# A minibinder interface on succinate dehydrogenase assembly factor 1

Target, mitochondrial succinate dehydrogenase assembly factor 1 from Cutaneotrichosporon: MARTGLQKEVIELYRQGVRNAMSKAPDQRQAFLIHLRYNFHHPPLTSRDFTAVEFQIRKFRRTLEMLSQPSTQRIGLSQDMRDWWANEVERAHARATITEMKKAKAASS

Starting binder, 67 residues: PSPSEEEAERFMEELERRLDRAADEIERLADEGMDIIEVMKLVSEMMFKILMEMGNSEFYRLFFPPQ

Modelled complex:
Amino acid sequence: MARTGLQKEVIELYRQGVRNAMSKAPDQRQAFLIHLRYNFHHPPLTSRDFTAVEFQIRKFRRTLEMLSQPSTQRIGLSQDMRDWWANEVERAHARATITEMKKAKAASS
Amino acid sequence: PSPSEEEAERFMEELERRLDRAADEIERLADEGMDIIEVMKLVSEMMFKILMEMGNSEFYRLFFPPQ
């Protein structure tokens, strides 16, 4: 029961974070999405320590509350965040290419 | 609105729809016993995968306009 509560909470927080980012002006939506994802991944969790997990979710919630304030309509991204996102995009393009080749091969089997 | 703003709004609406579907799926997996670290990884992976699938289109370039 408690595990299911945390799972549903983090899913809802992520959805709320996306909705908040989508409420921003078009030229800021990407920055908020990148910031959200970066903050979700850092620091990385390497164990199933519930104390570490709960702390990460609390920090994420607090960050989202800050970003959701009506006065917060623009954010800047650090170079680390921009670099991290660019690497994520490049890796995903490589994976998408491999996946498309596999789908085409399976469809023509 | 300008064509680029309209395209960005369409992109964001489609992104939200895909994320909602993914969130519903992940909630079902959590109800079946997926643990919190696996849920956190899956939520992040699904969002990123959705963005990459959409980013193979002109919509991606709307997020990174030339300086």
């Amino acid at each position: 029961m408690a595990r299911t509560g945390l799972q549903k909470e983090v899913i809802e927080l992520y959805r709320q974070g996306v909705r908040n980012a989508m409420s921003k002006a078009p030229d800021q939506r990407q920055a908020f999405l990148i910031h959200l994802r970066y903050n979700f991944h850092h620091p990385p969790l390497t164990s199933r320590d519930f104390t570490a997990v709960e702390f990460q979710i609390r920090k994420f919630r607090r960050t989202l509350e800050m970003l959701s304030q009506p006065s917060t309509q623009r954010i800047g991204l650090s170079q680390d965040m921009r670099d991290w996102w660019a690497n994520e995009v490049e890796r995903a393009h490589a994976r998408a290419t491999i996946t498309e080749m596999k789908k085409a091969k399976a469809a023509s089997s | 609105p300008s064509p680029s703003e309209e395209e960005a709004e369409r992109f964001m609406e489609e992104l939200e729809r895909r994320l909602d579907r993914a969130a519903d799926e992940i909630e079902r997996l959590a109800d079946e016993g997926m643990d919190i670290i696996e849920v956190m990884k899956l939520v992040s992976e699904m969002m990123f995968k959705i963005l990459m699938e959409m980013g193979n289109s002109e919509f991606y370039r709307l997020f990174f306009p030339p300086q």

The site was largely helical. In the starting model, the binder's first helix lay along target I11, R15, V18, R19 and M22. Its second helix ran from a nonpolar patch around target L6, V10, V53 and I57, past Y14, R37, F40 and H41, to W85, while its third reached target R29. All structures and binding effects described here came from computation, and none was measured. Each trial mutated the best binder so far, termed the reference, and was compared with it.

## The second helix and its surroundings

Trial 1 combined S44N and F48L. Binder S44 had hydrogen-bonded to target R37 and H41 and rested on F40, while binder F48 had packed against target R37, W85, E88 and A92. If these mutations were made, the prediction ran, the binder would bind less well, so neither was kept. N44 retained the backbone hydrogen bond to R37 but lost the other bonds to R37 and H41, whereas L48 kept the phenylalanine's partners. The lost polar contacts were a plausible cause, although the two mutations could not be separated.

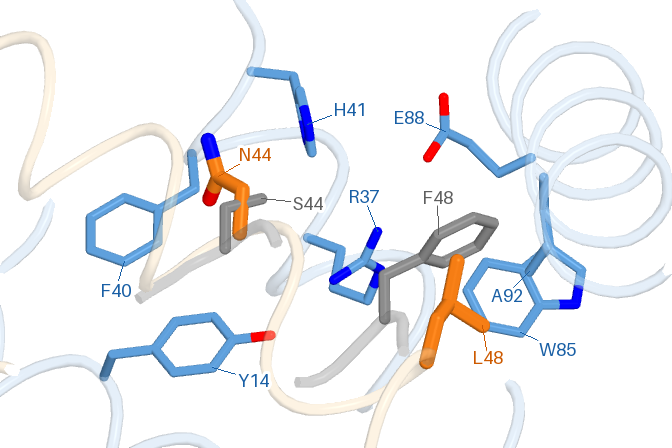
S44N and F48L near target R37, F40, H41 and W85, with old side chains in gray, new ones in orange and target residues in blue. Only one of the repeated predictions is pictured each time, with dashes for its possible hydrogen bonds; a bond that most other predictions lack is treated as absent in the text.

Trial 2 introduced I36L and V39I. Binder I36 had occupied the patch formed by target L6, Q7, V10, V53 and I57, and binder V39 had touched target Q7 and I11. The binder bearing both was predicted to perform like the reference, which stayed in place. L36 lost V10 but held the rest of the patch, and I39 kept the valine's partners. These conservative exchanges apparently covered much the same surface.

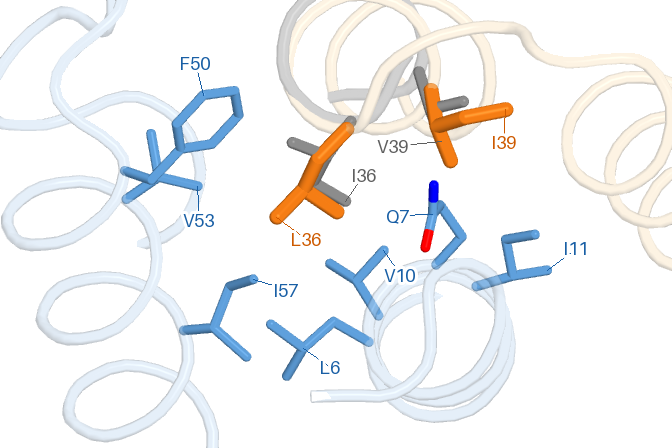
I36L and V39I beside target L6, Q7, V10, I11, V53 and I57.

Trial 3 paired E16Q with I36S. Binder E16 had formed a salt bridge with target R19, and I36 had sat in the nonpolar patch. The variant was predicted to bind worse and was dropped. It could not be placed on the target with confidence, so its contacts were unknown. Removing a charge pair and putting a small polar group against a hydrophobic surface could each have contributed.

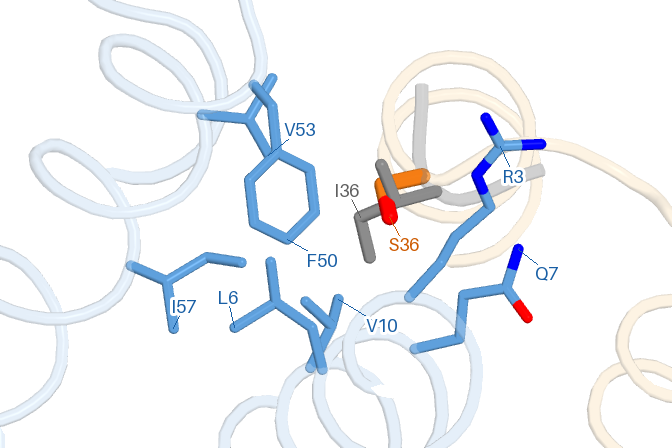
I36S with target L6, Q7, V10, V53 and I57.

Trial 4 tested E9Q and F48I. Binder E9 had no stable partner, whereas F48 had lain against target R37, W85, E88 and A92. Within the binder, these changes left the computed affinity essentially unaltered, and they were not adopted. Q9 remained off the interface and I48 touched only R37, while binder F63 picked up target L33. The aromatic ring at 48 thus seemed dispensable in this setting, which pointed tentatively to S44N as the liability in trial 1.

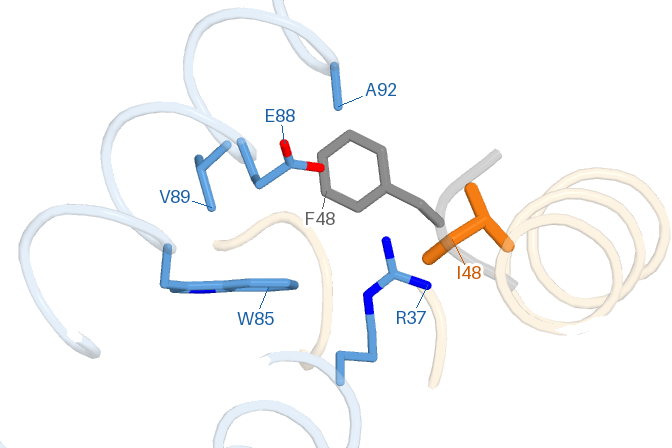
F48I among target R37, W85, E88 and A92.

Trial 5 made E27W and S44Y. Binder E27 had packed on target I11, and S44 had bonded to target R37 and H41. Compared with the reference, the pair was predicted to reduce affinity, and it was discarded. W27 moved to target T4 and K8. Y44 packed against target R37, F40, H41, W84 and E88 and hydrogen-bonded to E88, but lacked the serine's bonds. The binder also shifted, suggesting that the bulky rings gained their contacts at the expense of the original fit.

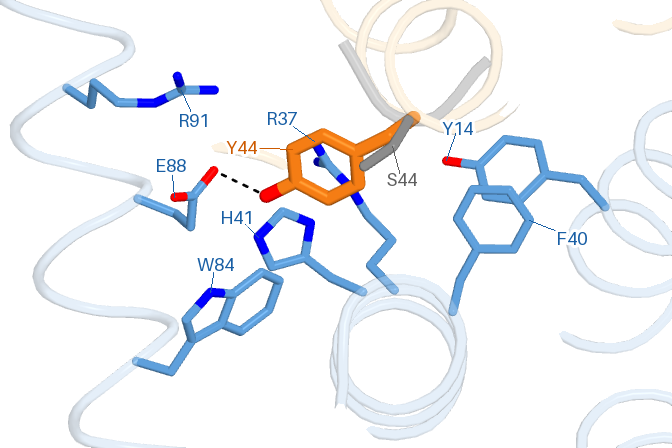
S44Y with target R37, F40, H41, W84 and E88.

## The end of the first helix

Trial 6 combined A30P and V43A. Binder A30 had rested on target Q7, and binder V43 on target Y14. With these mutations, the modelled association seemed to deteriorate, and the reference was retained. P30 had no lasting contact, and A43 only grazed target I11. The salt bridge from binder D31 to target K8 also disappeared, as did the backbone hydrogen bond from binder M34 to target Q7. Proline may have distorted the end of the helix, while alanine was probably too short to cover Y14.

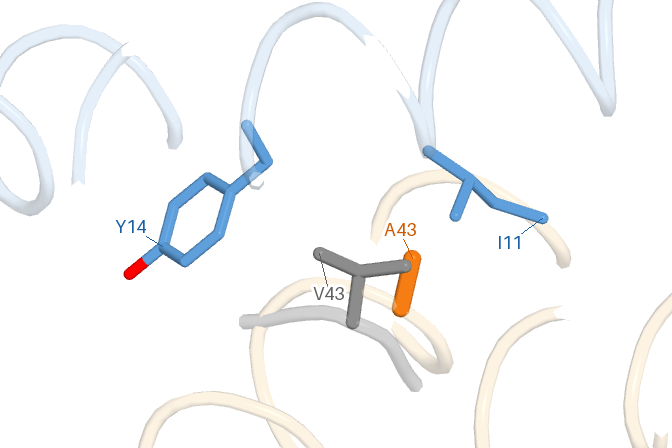
V43A next to target I11 and Y14.

Trial 7 introduced D24E and A30S. Binder D24 had only brushed target R15, and A30 had packed on target Q7. If both were made, the binder was expected to bind about equally well, so the reference was unchanged. E24 found no consistent partner, and S30 hydrogen-bonded to Q7. A bond at the edge of an interface competes with water, which may explain the absence of a gain.

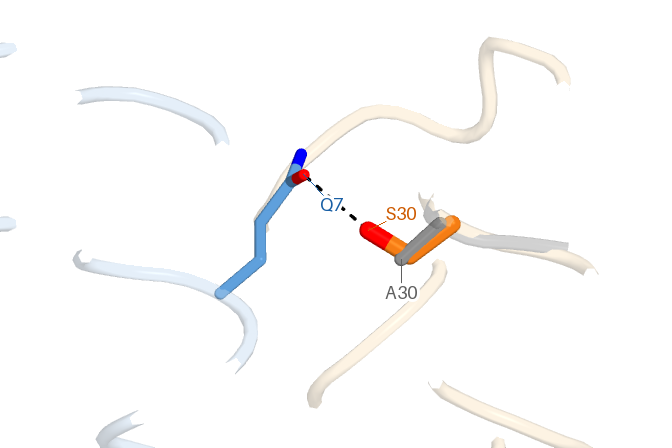
A30S beside target Q7.

## The flanks of the second helix and the third helix

Trial 8 paired L51I with F63W. Binder L51 had made no persistent contact, and binder F63 had packed on target R29. The binder bearing these mutations outperformed the reference in the prediction and replaced it, so both were carried forward. I51 now touched target L33, while W63 packed on target W85 and formed a backbone hydrogen bond to Q30. Added nonpolar packing at this end of the site was a likely reason, though neither mutation was tested alone.

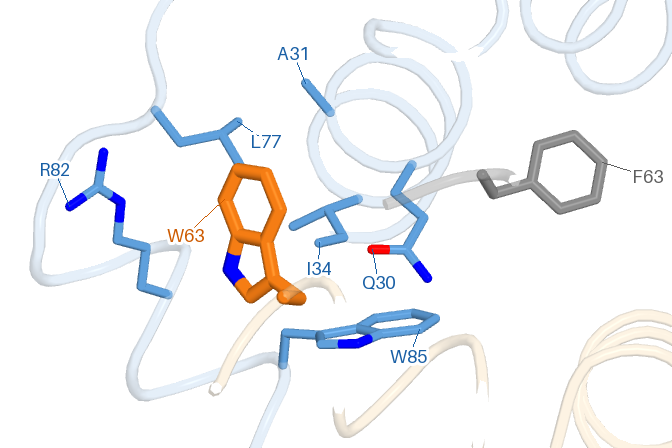
F63W near target Q30 and W85, with the old binder superimposed on the new pose.

Trial 9 tested G33W and S44Y. Binder G33, in the loop before the second helix, had no regular partner, and S44 had retained its bonds to target R37 and H41. This variant was predicted to bind far worse and was rejected. No reliable binding pose emerged. Tyrosine at 44 had now featured in two losses, consistent with crowding there, but replacing a flexible loop glycine with tryptophan could also have strained the binder.

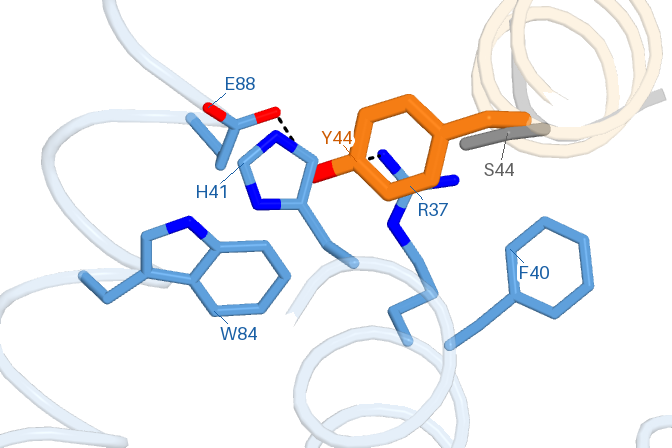
S44Y with target R37, F40, H41, W84 and E88.

Trial 10 made I36L and I37D. Binder I36 had contacted target L6, Q7, V53 and I57, and binder I37 had packed on target R48 and V53. Within the binder, the changes decreased the predicted affinity and were not retained. L36 kept its patch and added target F50. D37 exchanged its packing for a salt bridge with R48, and binder M40 lost target L45. Since I36L had been tolerated in trial 2, the aspartate was the likelier cause: an exposed charge pair may not have repaid the lost nonpolar contact.

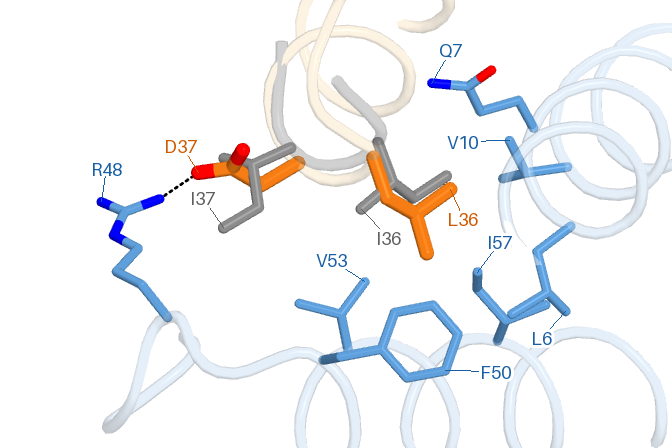
I36L and I37D near target L6, Q7, R48, F50, V53 and I57.

Trial 11 combined I36L with F59E. Binder I36 had packed in its usual patch, while binder F59, in the third helix, had no steady contact with the target. Relative to the reference, the pair was predicted to lower affinity and was set aside. L36 again added target F50, and E59 remained without a partner. The contacts did not explain the result, although F59 may have supported the binder's own fold.

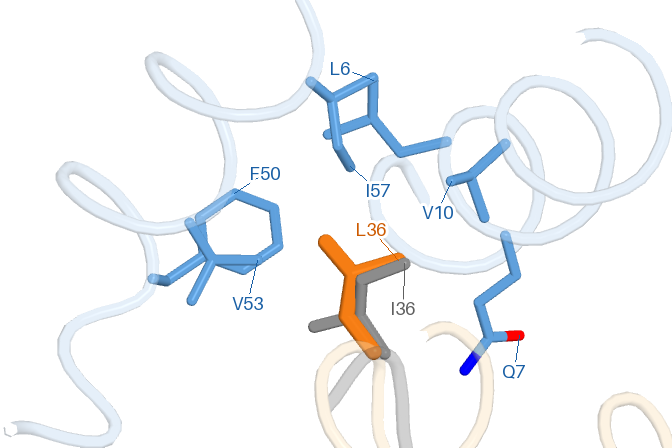
I36L with target L6, Q7, F50, V53 and I57.

Trial 12 introduced S44D and I51Y. Binder S44 had bonded to target R37 and H41 above F40, and binder I51 had touched only target L33. With these mutations, the computed association seemed to improve greatly, and the variant became the reference. D44 formed a salt bridge with R37, hydrogen-bonded to target Y14 and H41, and packed on Y14 and F40. Y51 lay against target M22, R29 and L33 and bonded to the backbone of Q30. The pose shifted, bringing binder E16 to target R15 and binder L62 to target H93. A compact carboxylate plausibly suited the arginine and neighbouring hydrogen-bond donors better than neutral asparagine or bulky tyrosine had, while the ring at 51 bridged a wider gap. The share owed to each remained unknown.

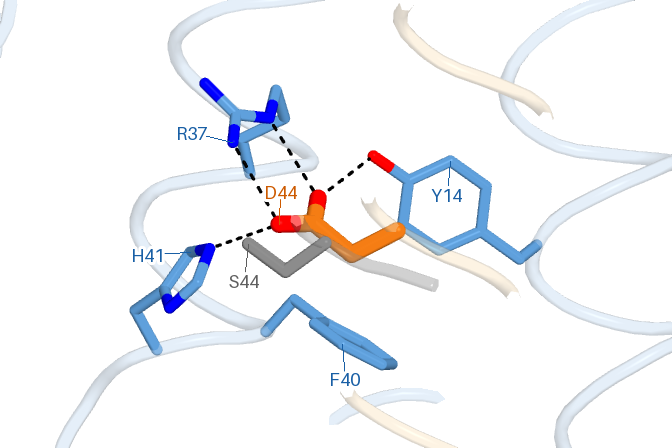
S44D among target Y14, R37, F40 and H41.

## The face of the first helix and the nonpolar patch

Trial 13 paired L15Y with I36L. Binder L15 had packed on target M22, and I36 on target L6, Q7, V53 and I57. If these mutations were made, the binder was expected to bind far worse, and they were abandoned. L36 kept the same partners, and Y15 touched target V18 as well as M22. However, the binder moved: its F11 lost target M22, its M12 lost target S23, and its E16 lost target R15. The larger ring may have displaced the first helix.

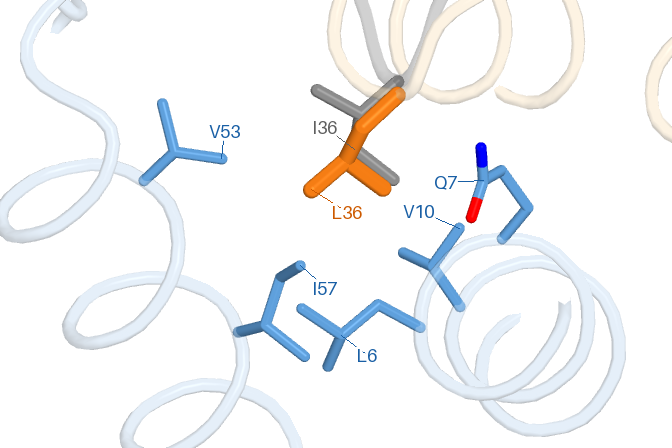
I36L with target L6, Q7, V10, V53 and I57.

Trial 14 tested E16A and I36L. Binder E16 had formed salt bridges with target R15 and R19, and I36 had filled the same patch as before. The binder bearing the pair was predicted to fall far short of the reference, which was kept. L36 preserved its contacts, but A16 only skimmed target V18 and M22. The pose changed, and although binder D24 and E27 paired with target R15, binder F11 and M12 slipped from target M22 and S23. Together with trial 3, this suggested that E16 helped hold the helix in register, though both trials also altered position 36.

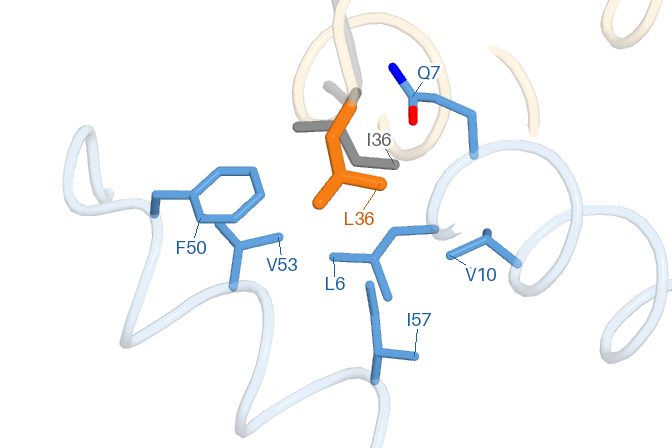
I36L beside target L6, Q7, F50, V53 and I57.

Trial 15 made I26V and P66K. Binder I26 had packed on target I11, and binder P66 had made glancing contact with target K103. The variant was computed to bind worse and was dropped. V26 still reached I11, while K66 had no stable partner. Binder E16 lost target R15, and binder I37 lost target L45. Looser packing by valine or repulsion between the lysines was possible, but the contacts established neither.

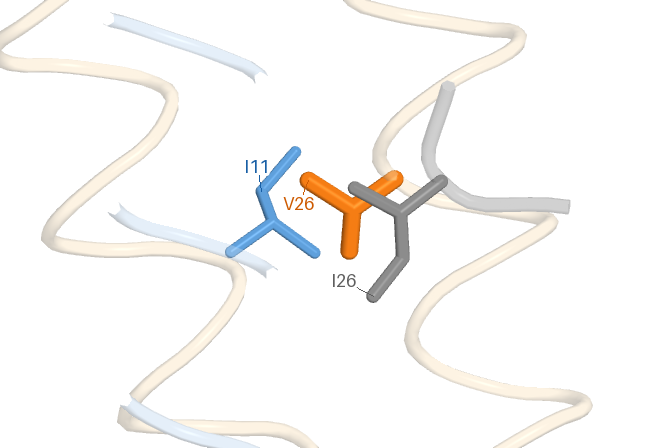
I26V against target I11.

Trial 16 combined I37L and M54A. Binder I37 had packed on target L45, and binder M54 had scarcely reached target M22. Within the binder, these changes decreased the modelled affinity and were not kept. L37 retained L45 and added target R48, while A54 stayed marginal. The contacts offered no clear explanation for the loss.

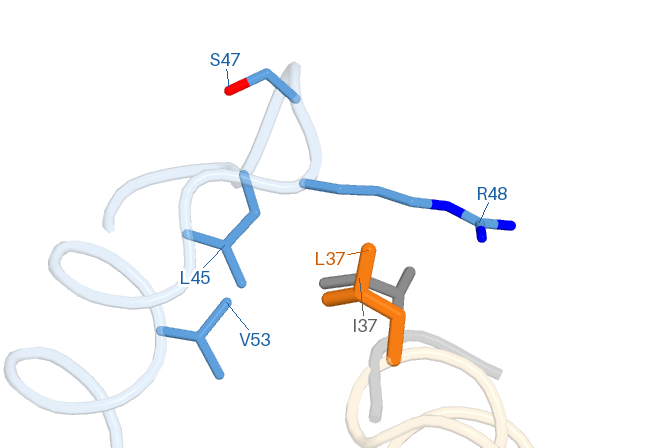
I37L near target L45, S47, R48 and V53.

## The interface as a whole

The best design was that of trial 12, which differed from the start by S44D, L51Y and F63W. It was predicted to bind far better than the starting binder, with a confidently modelled interface.

Final binder: PSPSEEEAERFMEELERRLDRAADEIERLADEGMDIIEVMKLVDEMMFKIYMEMGNSEFYRLWFPPQ

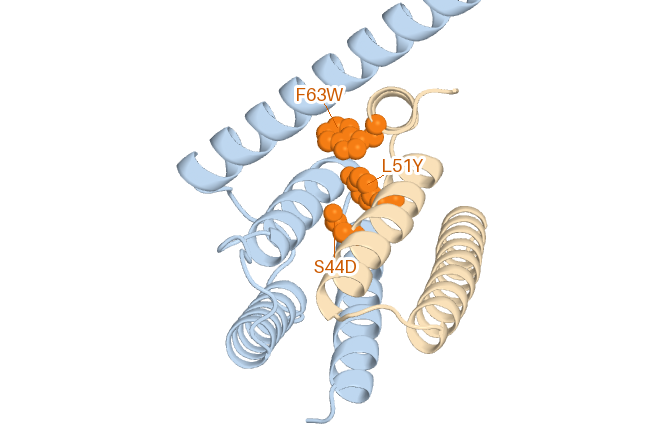
The final complex, with the target in pale blue, the binder in pale orange and side chains that differ from the start as orange spheres.

The predictions favored a binder with acidic side chains facing the target's arginines and hydrophobic packing on either side. At the centre, they favored aspartate at binder position 44, against target Y14, R37 and H41, together with tyrosine at 51, against target M22, R29 and L33. Binder E16 and D20 met the R15 and R19 pair on the target, and binder D35 met target R48. Aliphatic residues at binder 36, 37, 39, 40 and 43 covered the surface from target L6 to I57, with isoleucine the safest choice at 36 and 37. At the other end, binder F48, F59 and W63 gathered around target W85.

The predictions disfavored designs with asparagine or tyrosine at binder 44, tyrosine at 15, loss of the charge at 16, polar residues at 36, 37 or 59, proline at 30, tryptophan at 33, or alanine at 43. Because mutations came in pairs, each of these cautions remained an inference. More generally, new contacts did not ensure a predicted gain, particularly when established salt bridges and hydrogen bonds were lost.